The target is a Roadblock/LC7 family protein from the TACK group.

Target sequence: MEPSGEFESLINDVKNSLGDSLISMKIFTSDGIILYSDSKQSPGEDFLVASFSAMAEISKSISAHLSLKEPSILLLEEGHFILIRRVIRDVILMVNVKGSYEDHLEAIAGILRRLSEFFH

Starting minibinder sequence: MEKLKKLVQEIKDAHEAGIVLDKEKVLDALIKELKKVVKEYSDNEKVVETINFVIGIAESLKPFKVDFSIRLLVNLQLSAFDYLN

Predicted starting complex, target first:
């Protein structure tokens, strides 16, 4: 199903919130189905997304067993970070962003709110 | 590797037909076949690395009552096959 113009507009707003700091972005389901990706679809990409979905589900279950709320997965490297975070229900966001996570906290919170409202 | 692919397809077909599958039994069957692939392809570094990674994920789905879908499990393995082609 082709996404609506509202979805495309939302994606553009999300990208603009991070601006030049955004290296890449994917939105996918907990089943490993890509809803949006800024890279060409390929077997390696599908495997990566399915793997991230599995990691997100494992993290959710571990957090629930520890009586914790919604987990985020943060992969830290020199000069950038990757955030994998459930938006709502079965929708998961992955962003690869230049700089530090703490410098982008407000932008990320806004993005998660916007995406959650769209997928409500 | 043909037996593993056949098993994954059978699980996919059963799930799409609305058959309720026992997730732990499905995981156990898949892990068993995945380990056979690792032994069969022991000289292929890419296959061994990829399939061991899938085994690691599958083994991690068993504890903590992870609420994974059969569709996720199928997609993980189908995409791994495509990646290895």
């Amino acid at each position: 199903m082709e996404p609506s113009g509202e979805f495309e507009s939302l994606i553009n707003d999300v990208k603009n919130s991070l601006g030049d700091s955004l290296i890449s972005m994917k939105i996918f389901t907990s089943d490993g189905i890509i809803l949006y990706s800024d890279s060409k679809q390929s077997p390696g990409e599908d495997f990566l997304v399915a793997s991230f979905s599995a990691m997100a589900e494992i993290s959710k279950s571990i957090s629930a067993h520890l009586s914790l709320k919604e987990p985020s997965i943060l992969l830290l490297e020199e000069g950038h970070f990757i955030l994998i975070r459930r938006v709502i229900r079965d929708v998961i966001l992955m962003v690869n962003v230049k700089g530090s996570y703490e410098d982008h906290l407000e932008a990320i919170a806004g993005i998660l709110r916007r995406l959650s409202e769209f997928f409500h | 590797m043909e037996k593993l692919k056949k098993l994954v397809q059978e699980i996919k077909d059963a799930h799409e037909a609305g058959i309720v599958l026992d997730k732990e039994k499905v995981l156990d069957a898949l892990i068993k076949e995945l380990k056979k692939v690792v032994k069969e392809y022991s000289d292929n570094e890419k296959v061994v690395e990829t399939i061991n990674f899938v085994i690691g994920i599958a083994e991690s789905l068993k504890p903590f009552k992870v609420d994974f879908s059969i569709r996720l499990l199928v997609n993980l393995q189908l995409s791994a096959f495509d990646y290895l082609n």

Every structure and every effect on binding described here comes from computer prediction, with nothing measured.

The first round makes the swaps V66Y+A80K, and predicted affinity comes out far behind that of the starting design. Binder V66, in a loop, lies against target E57, I58 and S61, while A80, in helix 4, meets target F47. The variant cannot be placed reliably on the target. Tyrosine may crowd the loop, or lysine may bring a charge against the aromatic ring, but either could be responsible. The starting sequence remains the working design.

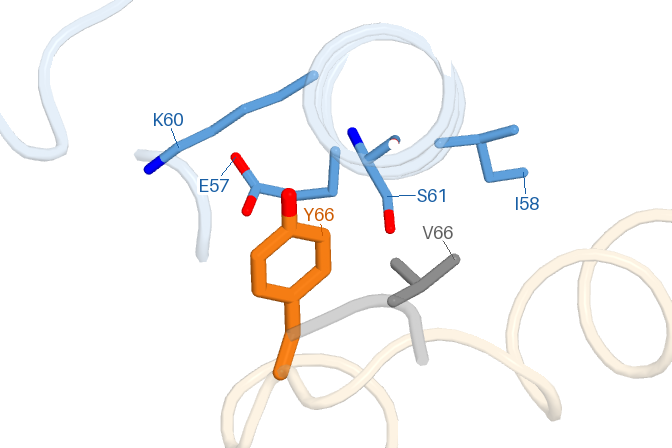
V66Y, laid onto the earlier pose near target E57, I58, K60 and S61, with the old side chain gray, the new one orange and target residues blue. Dashes in these pictures mark polar contacts in a single prediction; the text goes by what most predictions agree on, which may be fewer bonds.

If N52S were made, binding would probably be unchanged. Position 52 lies in the binder's helix 3, and neither asparagine nor serine holds a steady contact with the target, so one small polar group seems to serve as well as another. N52 stays.

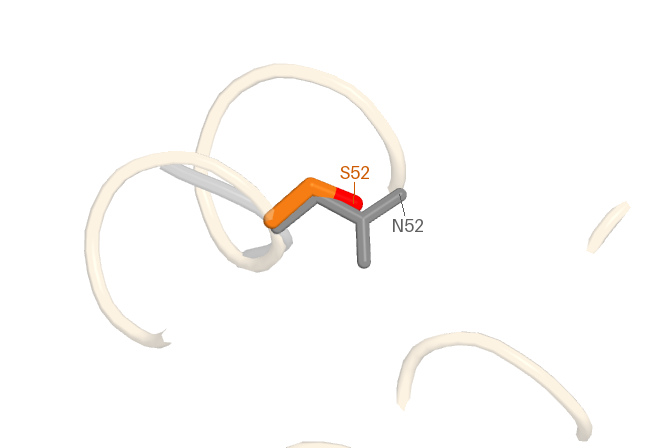
N52S, with no target residue near enough to be drawn.

The R71Q+N75Y variant is set against the working design, and its predicted binding is far inferior. Both positions, in helix 4, address target D31: R71 rests against it and N75 forms a hydrogen bond to its backbone. After the swaps, no dependable binding arrangement emerges. Replacing a compact amide with a bulky ring could break that bond, although the effect cannot be separated from that of glutamine. Neither swap is kept.

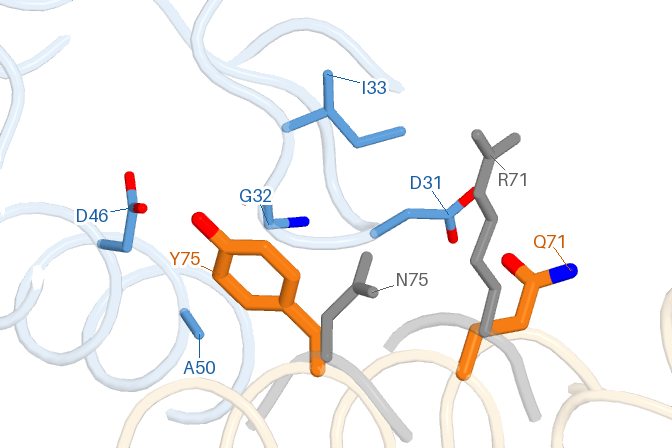
R71Q+N75Y, laid onto the earlier pose near target D31, G32, I33, D46 and A50.

In the model, S60Y leaves affinity about where it was. Serine and tyrosine at this helix 3 position both touch target I58, while binder F64 loses its contact with target H65. There is evidently room for a ring, but it reaches no new partner, and the working design keeps S60.

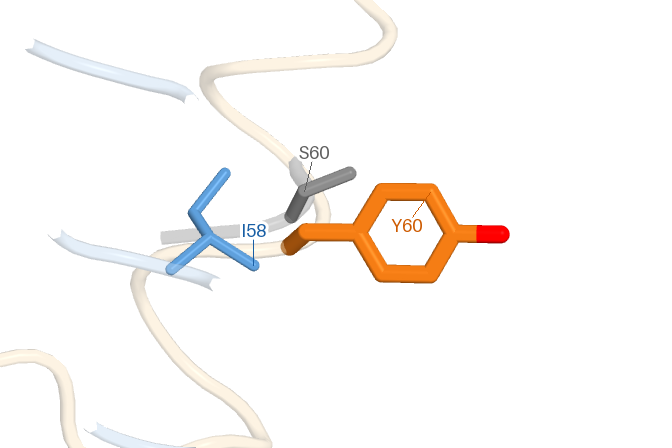
S60Y beside target I58.

The L61F variant is predicted to bind the target better. Leucine, in helix 3, contacts target I58, and phenylalanine retains that contact while also reaching A54. An alanine leaves space on the surface of a helix, and the broader ring plausibly fills it, burying more nonpolar surface. F61 enters the working design.

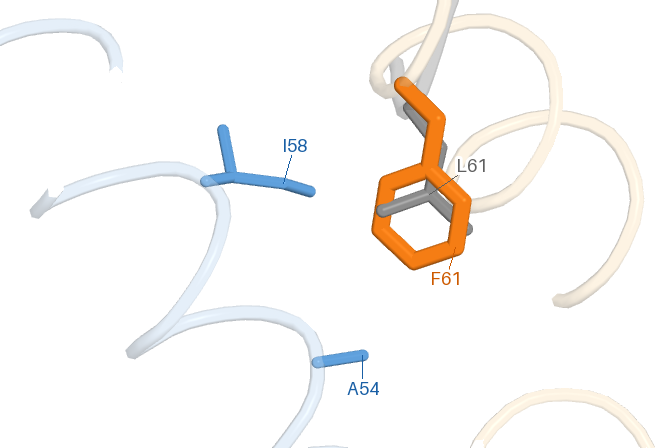
L61F with target A54 and I58.

The next swap modeled is D67L, and it appears to impair binding severely. This loop residue only grazes target E57 and S61, whether it is aspartate or leucine, so the contacts do not explain the loss. Aspartate may help to shape the binder's own loop. D67 is retained.

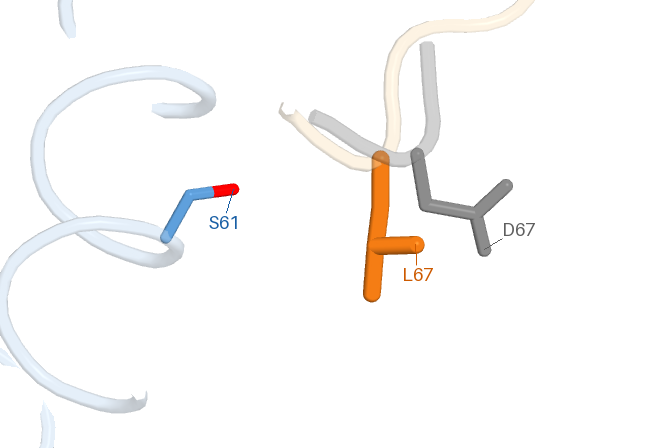
D67L near target S61.

With L72R+A80T, computed affinity falls far behind that of the working design. Binder L72, in helix 4, nestles among target D31, S53 and A54, and A80 adjoins target F47. The variant finds no convincing position on the target. Although arginine might seem a good partner for D31, burying a long, charged side chain in the space of a leucine is likely to be costly. The branched threonine may also crowd F47. Both swaps are dropped.

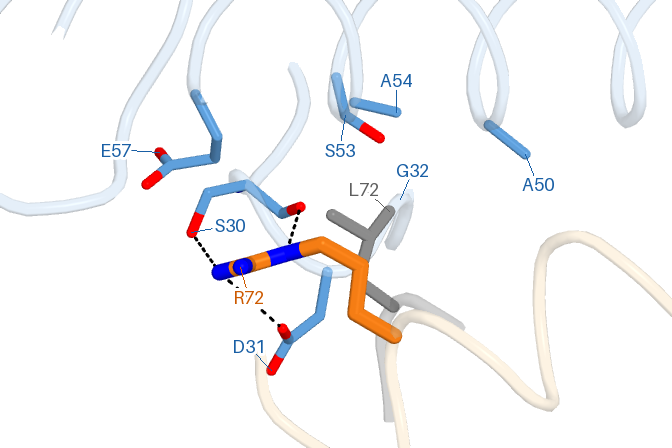
L72R amid target S30, D31, G32, A50, S53, A54 and E57.

Making Y83H would probably compromise binding. Tyrosine, near the end of helix 4, covers target G44 and F47, whereas histidine reaches only F47. Glycine leaves its backbone open to a flat ring, and the smaller, more polar histidine seems unable to cover the same patch. Y83 stays.

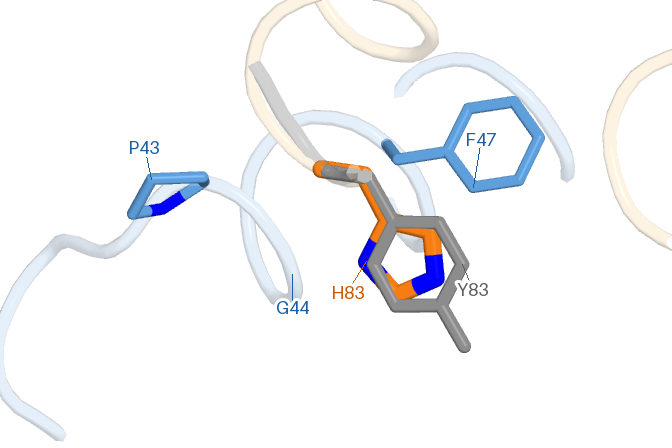
Y83H with target P43, G44 and F47.

When I57R+V66T is compared with the working design, its modeled binding proves much weaker. Binder I57, in helix 3, sits against target S51 and A54, and V66 against target E57 and I58. The model cannot settle on a placement for the variant. Each swap puts polarity where a hydrocarbon side chain makes contact. Arginine is the more drastic change, since threonine is close to valine in shape, but their effects are not separated. Neither is carried forward.

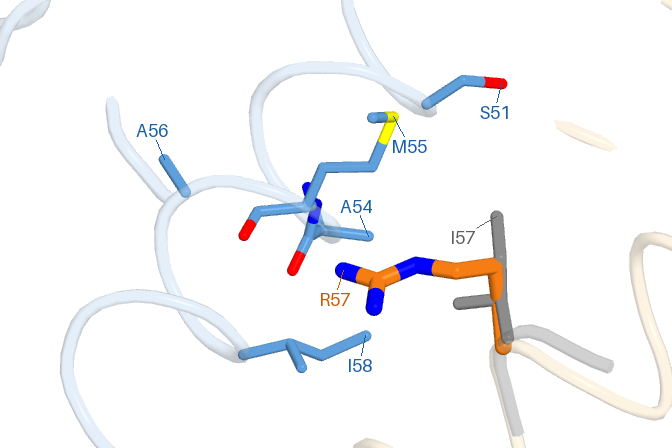
I57R, laid onto the earlier pose near target S51, A54, M55, A56 and I58.

Together, K35E+P63L raise predicted affinity. Neither position 35, in helix 2, nor position 63, in helix 3, touches the target consistently before or after, but binder F64 gains a contact with target I58. Removing a proline could let the helix present its neighbor differently, and the charge reversal could alter the binder's own electrostatics. The benefit is presumably indirect and cannot be assigned to either swap. Both join F61 in the working design.

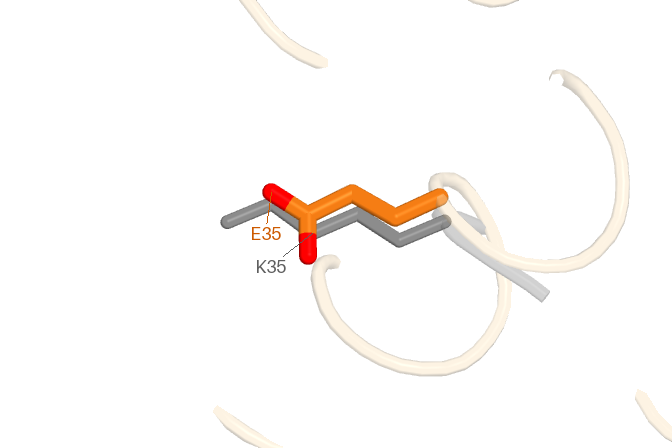
K35E, with no target residue within drawing distance.

The S69I+Y83W variant is expected to bind far worse. Binder S69, in the loop, forms a hydrogen bond to target D31, and Y83 lies over target G44 and F47. With both replaced, the predicted complex becomes unreliable. Isoleucine has no hydroxyl to continue the bond, and tryptophan may be too wide for the tyrosine site, so either could contribute. The pair is rejected.

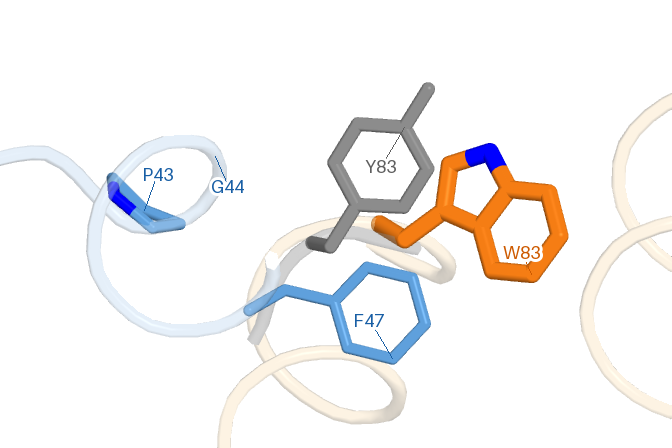
Y83W, laid onto the earlier pose near target P43, G44 and F47.

Modeling K65A+R71I appears to leave binding unaffected. Loop position 65 merely brushes target S61 as either lysine or alanine, and I71 leans on target D31 as arginine did. This suggests that a positive charge at 71 is dispensable despite the acidic neighbor, and it points toward N75Y as the likelier problem in R71Q+N75Y. The working design is unchanged.

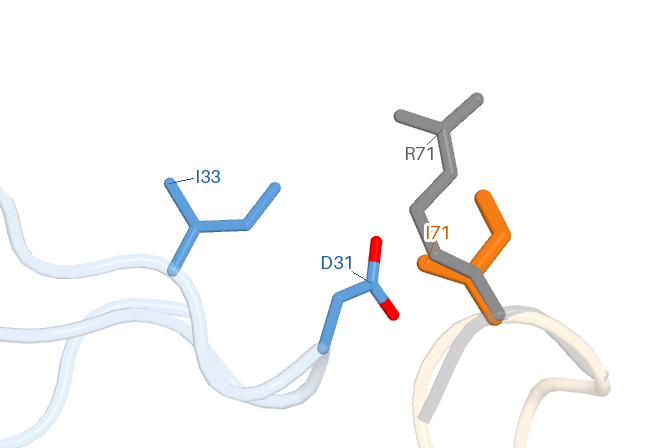
R71I beside target D31 and I33.

The computed affinity of the D82Q variant comes out even with that of the working design. Aspartate, in helix 4, now only skims target P43, and glutamine skims both P43 and D46. Removing a negative charge near D46 might seem helpful, but these glancing contacts apparently count for little. D82 is kept.

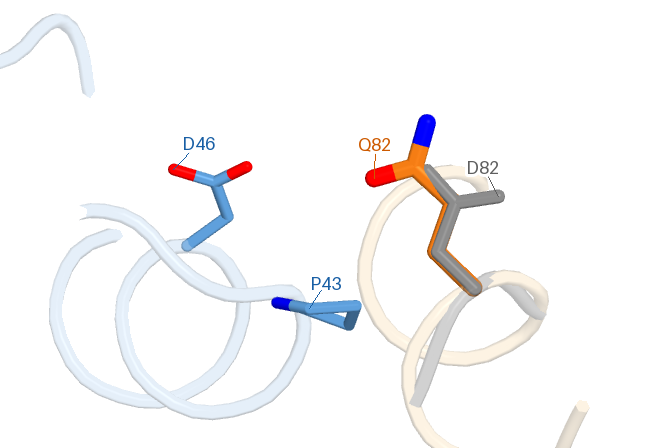
D82Q near target P43 and D46.

If F64L were introduced, binding would probably stay much the same. Phenylalanine, at the end of helix 3, touches target I58 and I62. Leucine keeps I62 and gives up I58, while its backbone forms a hydrogen bond to target S61. The changes may offset each other, and an aromatic ring seems optional here. F64 remains.

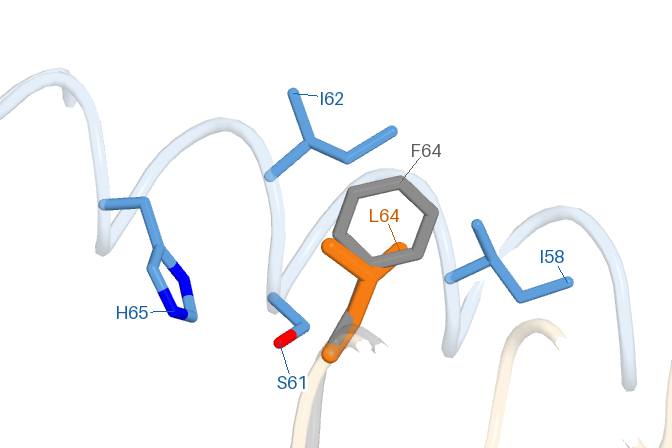
F64L with target I58, S61, I62 and H65.

Against the working design, F53Y+L76E shows far inferior predicted binding. Binder F53, in helix 3, contacts target F47 and S51, while L76, in helix 4, contacts target F47 and A50. No trustworthy pose is obtained for the variant. A carboxylate between a phenyl ring and a methyl group would shed water without finding a polar partner, which makes glutamate a likely culprit, though tyrosine may contribute. Both swaps are discarded.

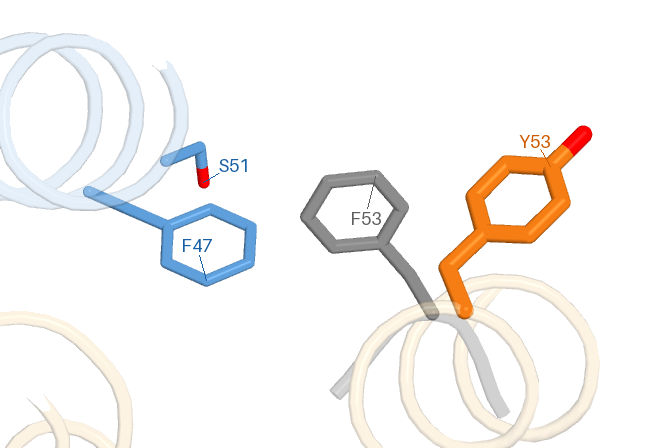
F53Y, laid onto the earlier pose near target F47 and S51.

The combination F53Y+A80V lowers predicted affinity. Y53 preserves the contacts with target F47 and S51 and adds a hydrogen bond to S51, and V80 still meets F47. Elsewhere, binder V54 loses target F47, F64 loses I58, and L72 loses A54. The added bulk of either swap may shift the helices, at a cost the new bond does not repay. Since Y53 can be seated here, L76E probably drove the larger loss in the preceding round. Neither swap is adopted.

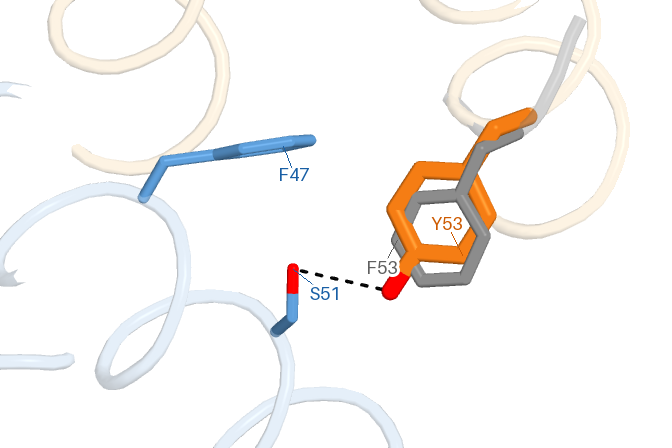
F53Y with target F47 and S51.

The best design overall carries K35E+L61F+P63L. It is predicted to bind far better than the starting design, and its interface is modeled with confidence.

Final sequence: MEKLKKLVQEIKDAHEAGIVLDKEKVLDALIKELEKVVKEYSDNEKVVETINFVIGIAESFKLFKVDFSIRLLVNLQLSAFDYLN

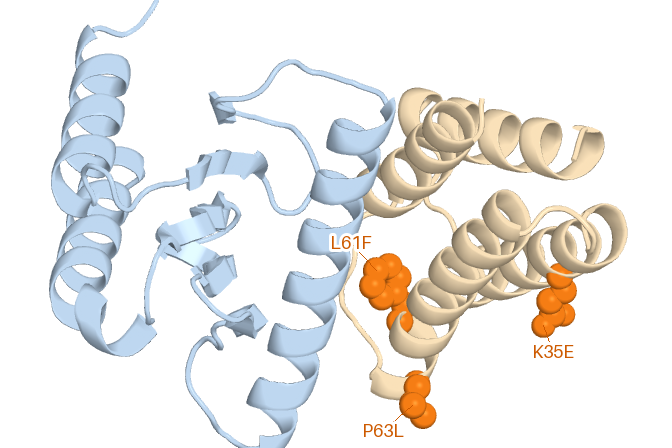
The final complex, with the target pale blue, the binder pale orange and the side chains that differ from the start as orange spheres.

The predictions favor a closely fitted, largely nonpolar face formed by binder helices 3 and 4. Target F47 is its hub, surrounded by binder T50, F53, V54, L76, S79, A80 and Y83. Tyrosine is preferred to histidine at 83, where it also covers target G44. Position 80 seems best left small, although its larger replacements were only tried in pairs. Around target A54 and I58, the favored binder residues are hydrophobic: I57, V66, L72 and especially F61, the only gain traced to a single swap. Target D31 takes hydrogen bonds from binder S69 and, through its backbone, from N75, so compact polar side chains appear to suit those positions.

Binder positions 52, 60, 64, 65, 71 and 82 tolerate the replacements tried without a predicted gain. Residues with little or no contact can still matter, as the models favor D67 and the pairing of E35 with L63. They argue against bringing charge into the nonpolar face at 57, 72, 76 or 80, and against giving up the hydrogen bonds to target D31, though these cautions rest on paired swaps.